Researcher: The target is the FDX-ACB domain of the phenylalanine-tRNA ligase beta subunit from Xanthomonas oryzae pv. oryzae. Its site consists mainly of strands, with some helix and loop residues.

The target sequence is: SRFPSVRRDLAFLVPDEVSWAAVSASVRTTVGPLLREVQLFDRYVGQGVAPGFKSLAMGLILQDNSRTLTDRDVDAVVTDVVAVIEREHRARIR

The starting antibody Fv is: VH: QVQLVQSGAEVKKPGSSVKVSCKASGYNFNNDFIHWVRQAPGQGLEWIGVIALEFGRTAYNQKFKGRATITADKSTSTAYMELSSLRSEDTAVYYCAREQNVGGIINRLLDVWGQGTLVTVSS VL: QIQLTQSPSSLSASVGDRVTITCSASSSIYDIYWYQQKPGKAPKAWIYKTSKLASGVPSRFSGSGSGTDYTLTISSLQPEDFATYYCQQSSGYTSTFGGGTKVEIK

The two are predicted to dock like this:
């Protein structure tokens, strides 16, 4: 049987040289099997963004095949995702 | 006290344009989202579009793309929605609503709404 | 674009009744949001992320659902609950609303 999925959306800055592929790979590795999908839904460079940076917005789709995820479970995953993108990609959560 | 205060009612002729304002107070306007939603008499809510205020990014309901323009002035904490080529079916109450961006977490909830602006398009 | 269909479009109920209204999506979504609107007033945030109550919303309200089928339930209807309820979903930056369900006094 299938349990419901949960979505959380994040927006953050990364240096221009950081690829979406690199960010999504770090997220997948960090979250593991709970991550059903990670989707980029906005990418922006221009006025208001610090030189050398770009803004990314992503959606995390989380699901456990054996149970319904709680808000606490989801919040913990989001915290881990923020930590890994800050550490590995110099992300700035905005 | 978080508030969104909208401009007053307007009566317009078909073919003209209207620009409704939405002034925010009591919070940091600059990083949140402002949505525009309309409601024709006796009808439900219809989403028009959004501006993400940090960088001025917009998205629109395809029905209104080409006619609706959403803008903002950060110096006055005011968002605007302009609708052009007005028709009688555009008669509605137009609302602005806030979606918070809490530390990069996009909340999706429209938590504060303006009082609404009646736009009447008379033939 | 995802369409949301609310059912019923209206209902009549008595104080104390259990009321359930539904919101069906044309394709699978991840969360639903609910708004309460009284005549002549702007909508108010009511339920977010499918099941969480907005600030000040009484515990007699609940939300549930997943995939394409979502519900708002009032366990024991009170006089102040007579209003129209709208569901809403968001994807990326875009959003849609359901058609509304009017809850009236019998």
């Amino acid at each position: 049987s299938r349990f419901p999925s949960v979505r959380r959306d994040l927006a953050f800055l990364v240096p221009d040289e950081v690829s979406w592929a690199a960010v999504s790979a770090s997220v997948r590795t960090t979250v593991g099997p709970l991550l059903r999908e990670v989707q980029l839904f906005d990418r922006y460079v221009g006025q208001g963004v610090a030189p050398g940076f770009k803004s990314l917005a992503m959606g995390l789709i989380l699901q456990d095949n054996s149970r319904t995820l709680t808000d606490r479970d989801v919040d913990a995953v989001v915290t881990d995702v923020v930590a890994v993108i800050e550490r590995e990609h110099r992300a700035r959560i905005r | 006290q978080v508030q969104l205060v909208q401009s007053g009612a307007e009566v317009k002729k078909p073919g003209s344009s209207v620009k409704v304002s939405c002034k925010a107070s009591g919070y940091n306007f600059n990083n949140d989202f402002i949505h525009w939603v309309r409601q024709a008499p006796g009808q439900g809510l219809e989403w028009i579009g959004v501006i993400a205020l940090e960088f001025g990014r917009t998205a629109y309901n395809q029905k209104f793309k080409g006619r609706a323009t959403i803008t903002a002035d950060k110096s006055t904490s005011t968002a605007y929605m302009e609708l052009s080529s007005l028709r009688s079916e555009d008669t509605a109450v137009y609302y602005c609503a806030r979606e918070q961006n809490v530390g990069g977490i996009i909340n999706r909830l429209l938590d504060v709404w303006g009082q609404g602006t009646l736009v009447t398009v008379s033939s | 674009q995802i369409q949301l269909t609310q059912s019923p479009s209206s209902l009549s109920a008595s104080v104390g009744d259990r009321v359930t209204i539904t919101c069906s999506a044309s394709s699978s979504i991840y969360d639903i949001y609910w708004y309460q609107q009284k005549p002549g007033k702007a909508p108010k945030a009511w339920i977010y992320k499918t099941s969480k109550l907005a600030s000040g919303v009484p515990s007699r309200f609940s939300g549930s659902g997943s995939g394409t089928d979502y519900t708002l339930t009032i366990s024991s209807l009170q006089p102040e609950d007579f209003a129209t309820y709208y569901c809403q979903q968001s994807s990326g930056y875009t959003s849609t609303f359901g058609g509304g369900t009017k809850v009236e006094i019998k």

How do they meet?

Modeller: Every structure and outcome here is computed, and none rests on a binding measurement. Numbering is sequential along each chain, with HC and LC marking the binder's heavy and light chains.

In CDR-H3, HC Gly104 and Ile106 make backbone hydrogen bonds to target strand residues Ala11 and Asp9, and HC Arg108 forms a salt bridge with that aspartate. CDR-H2 reaches target Asp42, Tyr44 and Arg94, while the LC meets target Arg7, Arg8, Phe41 and Asp71.

Researcher: What happens in the first step, LC G92L?

Modeller: It is predicted to be neutral, so the parent sequence stays. The CDR-L3 glycine only grazes target Phe41, whereas leucine packs against it, but the added hydrophobic contact brings no evident advantage.

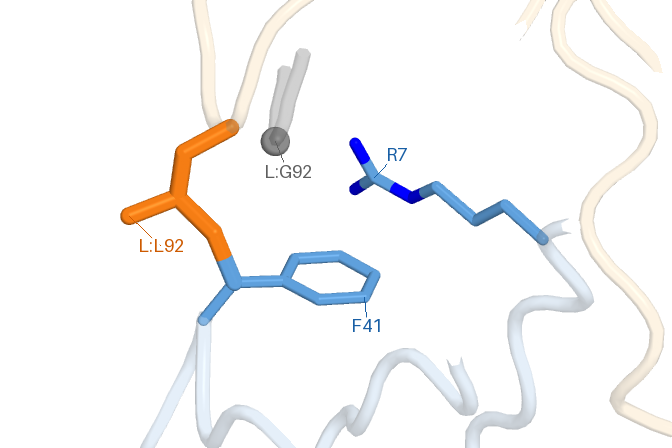
LC G92L is shown with target Arg7 and Phe41, with the old residue gray, the new one orange and the target's residues blue. Only one of the repeated predictions is pictured each time, with dashes for its possible hydrogen bonds; the text goes by what most predictions agree on, which may be fewer bonds.

Researcher: What about HC G104D?

Modeller: It is strongly disfavored by the calculation and is dropped. Glycine bonds to the backbones of target Ala11 and Arg94; with aspartate, the antibody has no reliable placement. Such a close approach probably leaves little room for a side chain, especially a charged one.

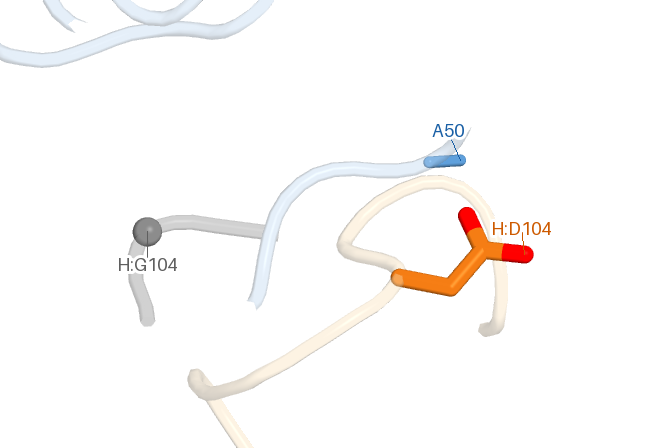
HC G104D is shown near target Ala50, with the old binder laid onto the new pose.

Researcher: And HC G104V with LC G92D?

Modeller: Predicted affinity decreases sharply, and neither is kept. One glycine bonded to the target backbone and the other brushed target Phe41, but their replacements yield no dependable pose. Crowding by valine or the new charge could be responsible; this step cannot separate them.

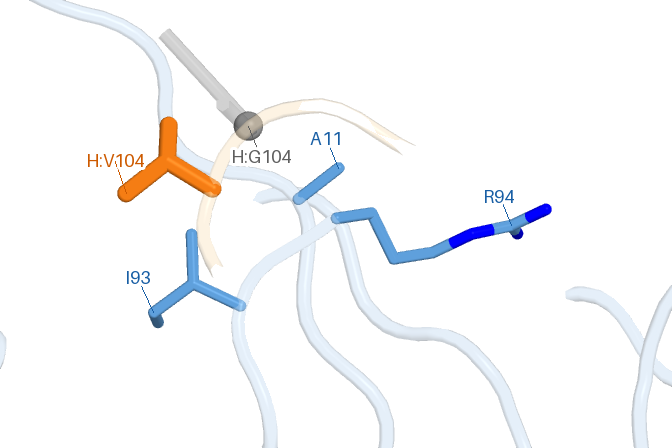
HC G104V is shown with target Ala11, Ile93 and Arg94.

Researcher: How do HC E54L and I105V fare together?

Modeller: Predicted affinity increases greatly, and both enter the parent sequence. In CDR-H2, HC Leu54 gives up glutamate's salt bridge to target Arg94 but still lies against that residue, whose long side chain offers nonpolar surface. In CDR-H3, isoleucine only skimmed target Asp9, Leu10 and Val78, while the smaller HC Val105 settles onto Leu10. HC Phe55 also gains contact with target Ala11 and Phe12. The fit along the strand seems closer, though neither mutation can be credited alone.

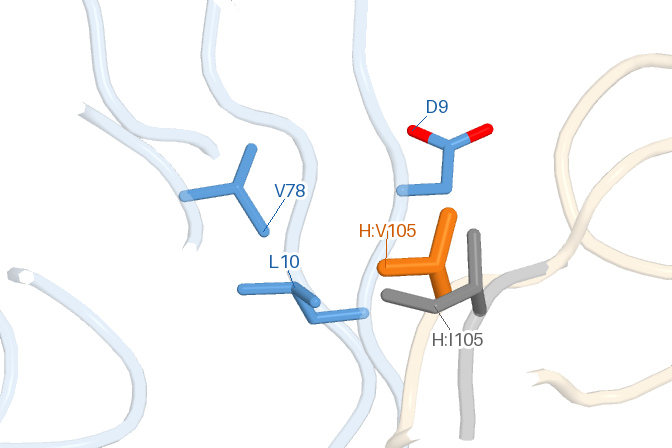
HC I105V is shown with target Asp9, Leu10 and Val78.

Researcher: What comes of HC L54E with G56D?

Modeller: This design is much less likely to bind, by the model, and is discarded. The restored glutamate hardly reaches target Arg94. HC Gly56 lay lightly against target Tyr44, Gln47 and Gly48, but aspartate finds no stable partner. HC Phe55 shifts from target Ala11 and Phe12 toward Tyr44, Gly48 and Val49, suggesting that the acidic pair draws CDR-H2 away from the strand.

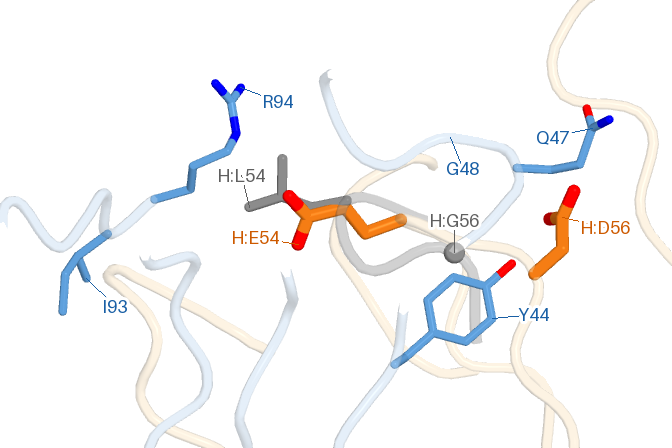
HC L54E and G56D are shown with target Tyr44, Gln47, Gly48, Ile93 and Arg94.

Researcher: And HC R57K?

Modeller: It is computed to be slightly favorable and is carried forward. Lysine preserves this CDR-H2 position's salt bridge with target Asp42 and its contact with Tyr44, losing only arginine's packing against Asp42. Either positive side chain suits the aspartate, and the contacts do not explain the small gain.

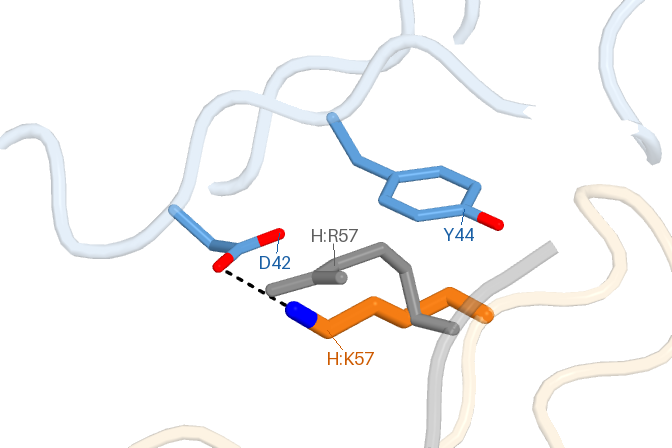
HC R57K is shown with target Asp42 and Tyr44.

Researcher: What does HC L54Y with F55T do?

Modeller: Predicted affinity is about unchanged, and the parent sequence stands. Where leucine met target Arg94, tyrosine hydrogen-bonds to Asp42 and rests against Asp42 and Tyr44. Phenylalanine covered target Ala11, Phe12, Leu13 and Ser55, while threonine merely brushes Arg43. The pose differs, so this says little about tolerance in the original arrangement.

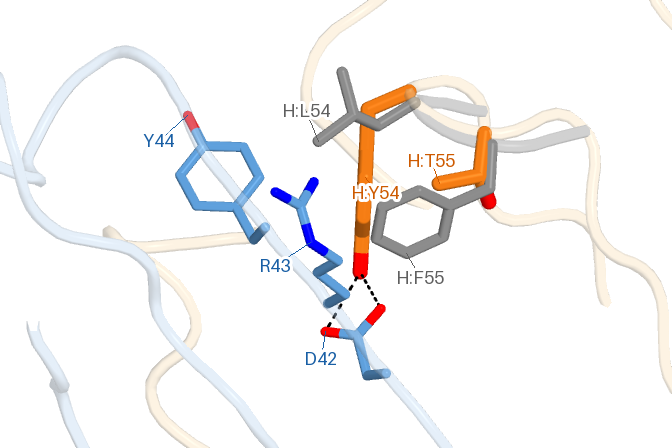
HC L54Y and F55T are shown with target Asp42, Arg43 and Tyr44, with the old binder laid onto the new pose.

Researcher: How about HC L54E with R108D?

Modeller: The pair is predicted to be highly deleterious and is rejected. Leucine packed against target Arg94 and arginine paired with target Asp9; now no trustworthy pose emerges. Repulsion between the two aspartates is plausible, but the glutamate may contribute too.

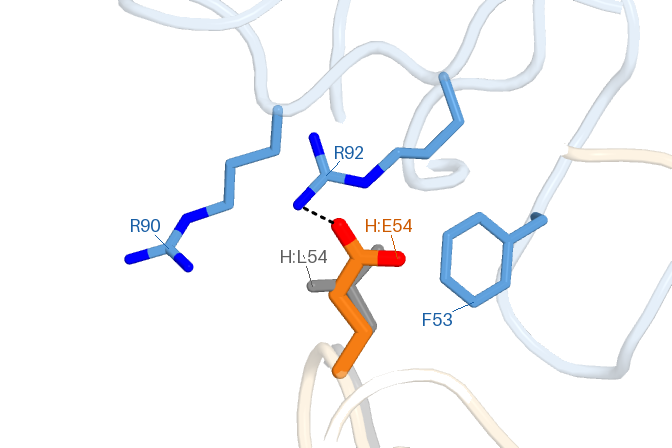
HC L54E is shown with target Phe53, Arg90 and Arg92, with the old binder laid onto the new pose.

Researcher: And HC V105K?

Modeller: Predicted affinity decreases steeply, so valine stays. It sat against target Leu10, and with lysine the complex cannot be placed confidently. A long, charged side chain probably suits that hydrophobic spot poorly.

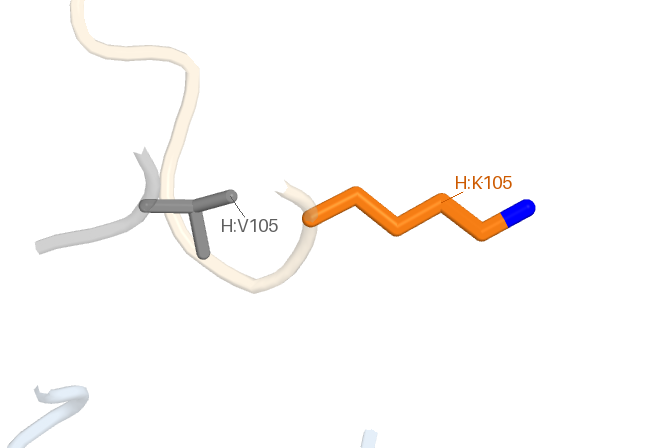
HC V105K is shown with the old binder laid onto the new pose and no target residue close enough to draw.

Researcher: What follows from LC S91Y?

Modeller: It is disfavored by the calculation and left out. This CDR-L3 serine has no persistent target contact, and tyrosine only grazes target Arg7 and Gln39. Elsewhere, HC Ile106 loses target Leu10, and HC Arg108 approaches the like-charged target Arg7. The bulky ring may disturb its neighbors while adding little itself.

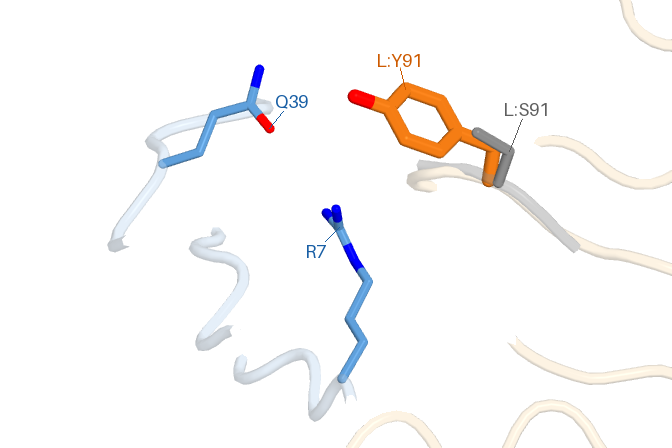
LC S91Y is shown with target Arg7 and Gln39.

Researcher: What about HC L54N?

Modeller: It is computed to be very unfavorable, and leucine is retained. Asparagine still contacts target Arg94 and adds a hydrogen bond to its backbone, yet HC Phe55 loses target Ala11, Phe12 and Leu13. In this pose, leucine may matter because it helps hold the neighboring ring on that nonpolar patch.

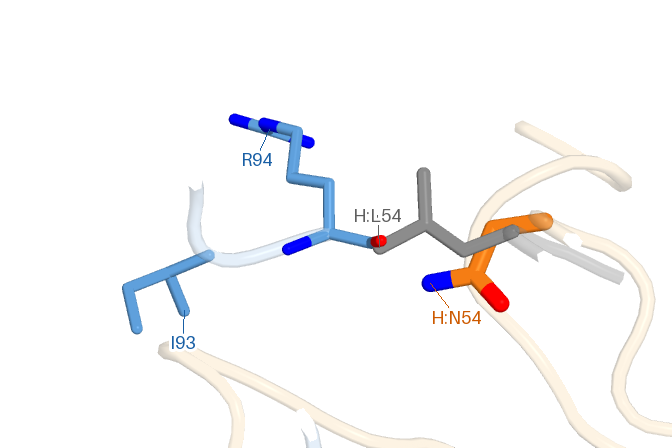
HC L54N is shown with target Ile93 and Arg94.

Researcher: And HC N101F?

Modeller: This design is more likely to bind, by the model, and becomes the parent sequence. The CDR-H3 asparagine scarcely reached target Ala11, whereas phenylalanine packs against it, and HC Ile106 gains target Phe41. A nonpolar side chain presumably covers alanine's methyl group better than an amide does.

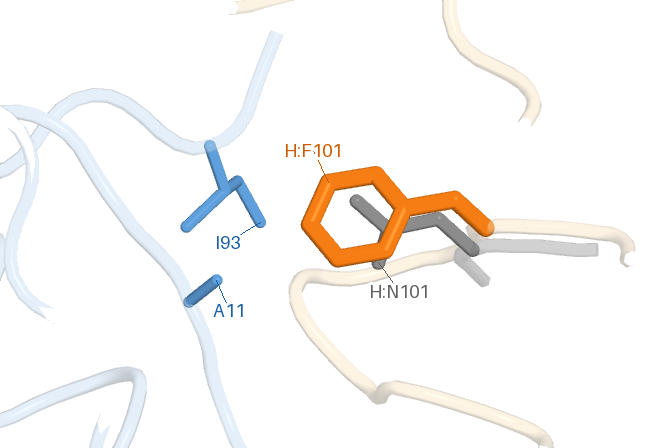
HC N101F is shown with target Ala11 and Ile93.

Researcher: How does HC N31F with F101L turn out?

Modeller: Predicted affinity decreases, so neither is adopted. In CDR-H1, HC Phe31 presses against target Arg94, which asparagine only skimmed. HC Leu101 trades packing against target Ala11 for a hydrogen bond from its backbone to Arg94. Meanwhile, HC Leu54 loses that arginine, and HC Ile106 loses target Leu10 and Phe41. The new contacts may displace more useful ones.

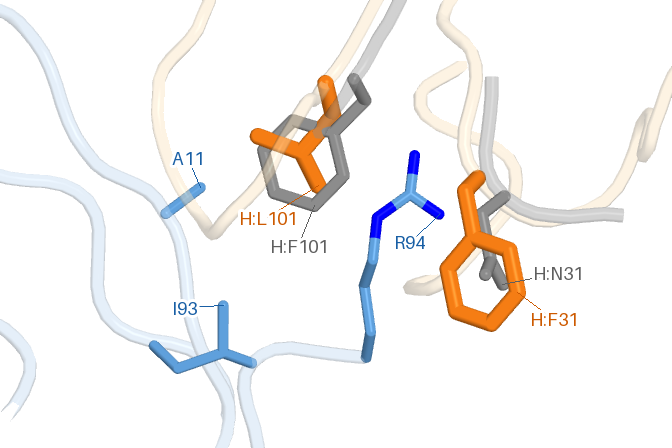
HC N31F and F101L are shown with target Ala11, Ile93 and Arg94.

Researcher: What does HC Q100R do?

Modeller: It is computed to be neutral and is not kept. Neither side chain at this CDR-H3 position steadily engages the target, so the added charge has no evident partner there.

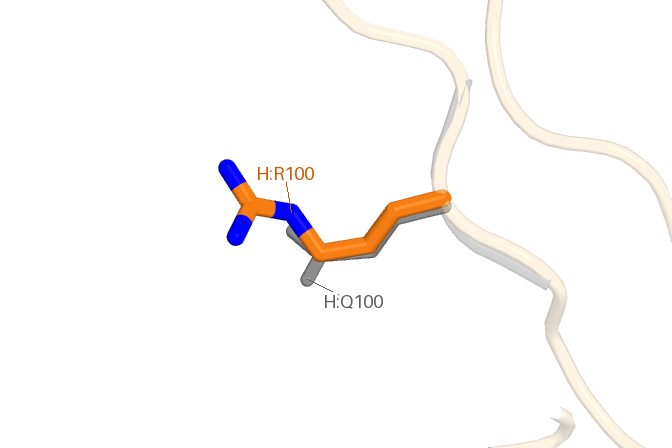
HC Q100R is shown with no target residue close enough to draw.

Researcher: And LC G92N?

Modeller: Predicted affinity hardly moves, and glycine stays. Like leucine earlier, asparagine turns a glancing contact with target Phe41 into packing. Here HC Ile106 loses that same ring, so one contact may simply replace another.

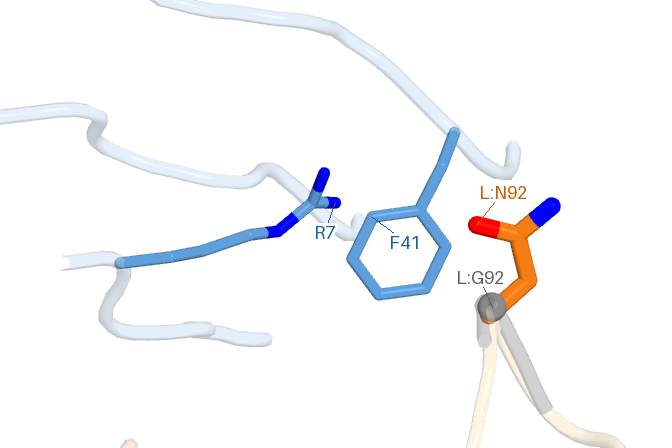
LC G92N is shown with target Arg7 and Phe41.

Researcher: What happens with HC G104V alone?

Modeller: It is predicted to be deleterious and is set aside. Valine keeps the backbone bond to target Ala11 and adds packing against Leu10, but HC Val105 loses that leucine. HC Leu54 and Phe55 also lose target Arg94 and Phe12, respectively. Together with the aspartate result, this suggests that glycine lets the surrounding residues seat closely.

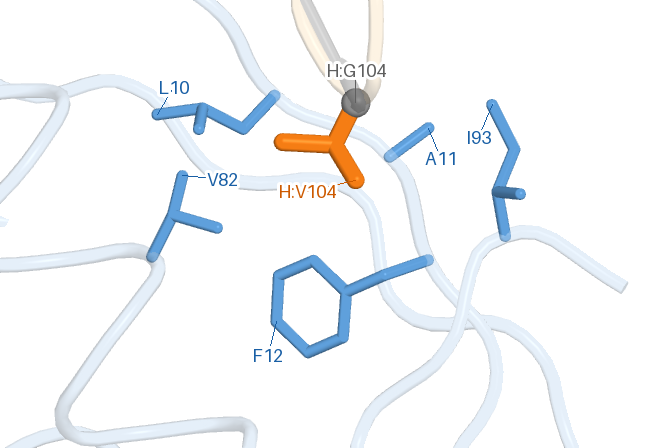
HC G104V is shown with target Leu10, Ala11, Phe12, Val82 and Ile93.

Researcher: And HC F101L alone?

Modeller: The design is about as likely to bind, by the model, so phenylalanine remains. Leucine touches target Ala11 only lightly, and some packing against target Leu10 and Phe41 is lost, without apparent cost. The aromatic ring therefore seems dispensable, which points to HC N31F as the liability in the earlier pair.

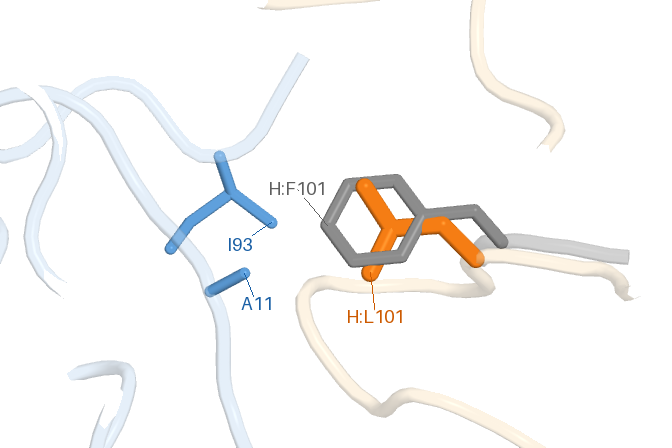
HC F101L is shown with target Ala11 and Ile93.

Researcher: What about LC K52Y?

Modeller: It is predicted to be neutral, leaving the parent sequence unchanged. In CDR-L2, lysine's salt bridge to target Asp71 gives way to tyrosine packing against the same residue. Either the charge pair contributes little or the new contacts compensate.

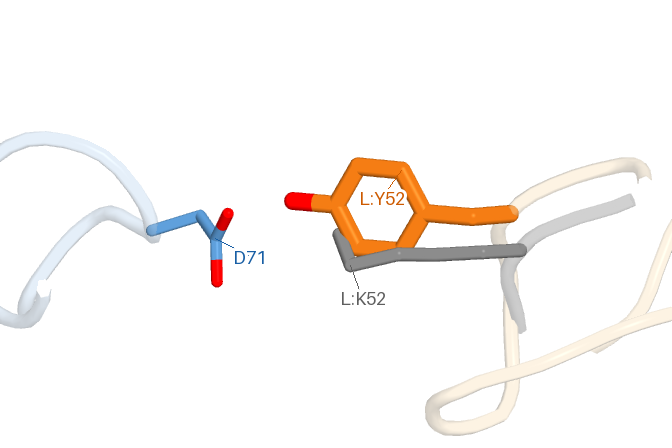
LC K52Y is shown with target Asp71.

Researcher: Which design comes out best overall?

Modeller: The one carrying HC E54L, R57K, N101F and I105V. The calculation strongly favors it over the start, and its interface is confidently predicted.

Its sequence is: VH: QVQLVQSGAEVKKPGSSVKVSCKASGYNFNNDFIHWVRQAPGQGLEWIGVIALLFGKTAYNQKFKGRATITADKSTSTAYMELSSLRSEDTAVYYCAREQFVGGVINRLLDVWGQGTLVTVSS VL: QIQLTQSPSSLSASVGDRVTITCSASSSIYDIYWYQQKPGKAPKAWIYKTSKLASGVPSRFSGSGSGTDYTLTISSLQPEDFATYYCQQSSGYTSTFGGGTKVEIK

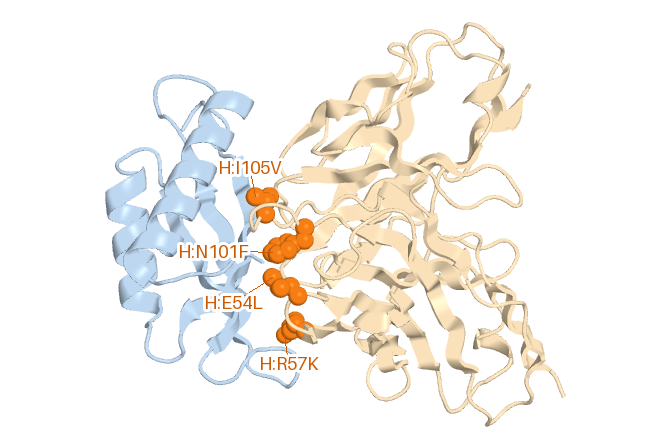
The whole final complex is shown with the target pale blue, the binder pale orange and the side chains that differ from the start as orange spheres.

Researcher: So what does this target want from a binder?

Modeller: The predictions favor a close, largely nonpolar fit along the target strand from Asp9 to Leu13. That means glycine at HC 104, backbone hydrogen bonds from it and HC Ile106, a compact hydrophobic residue such as valine at HC 105, and phenylalanine or leucine at HC 101. In CDR-H2, they favor HC Leu54 against target Arg94, with HC Phe55 on the strand. Positive side chains at HC 57 and 108 pair with target Asp42 and Asp9, while LC Tyr30 and Tyr93 supply packing, though neither tyrosine is varied.

The predictions argue against aspartate or valine at HC 104, lysine at HC 105, asparagine at HC 54, tyrosine at LC 91 and probably phenylalanine at HC 31. They also disfavor glutamate at HC 54 combined with aspartate at HC 56 or 108. An added contact tends to bring no predicted benefit when it loosens the packing along the strand.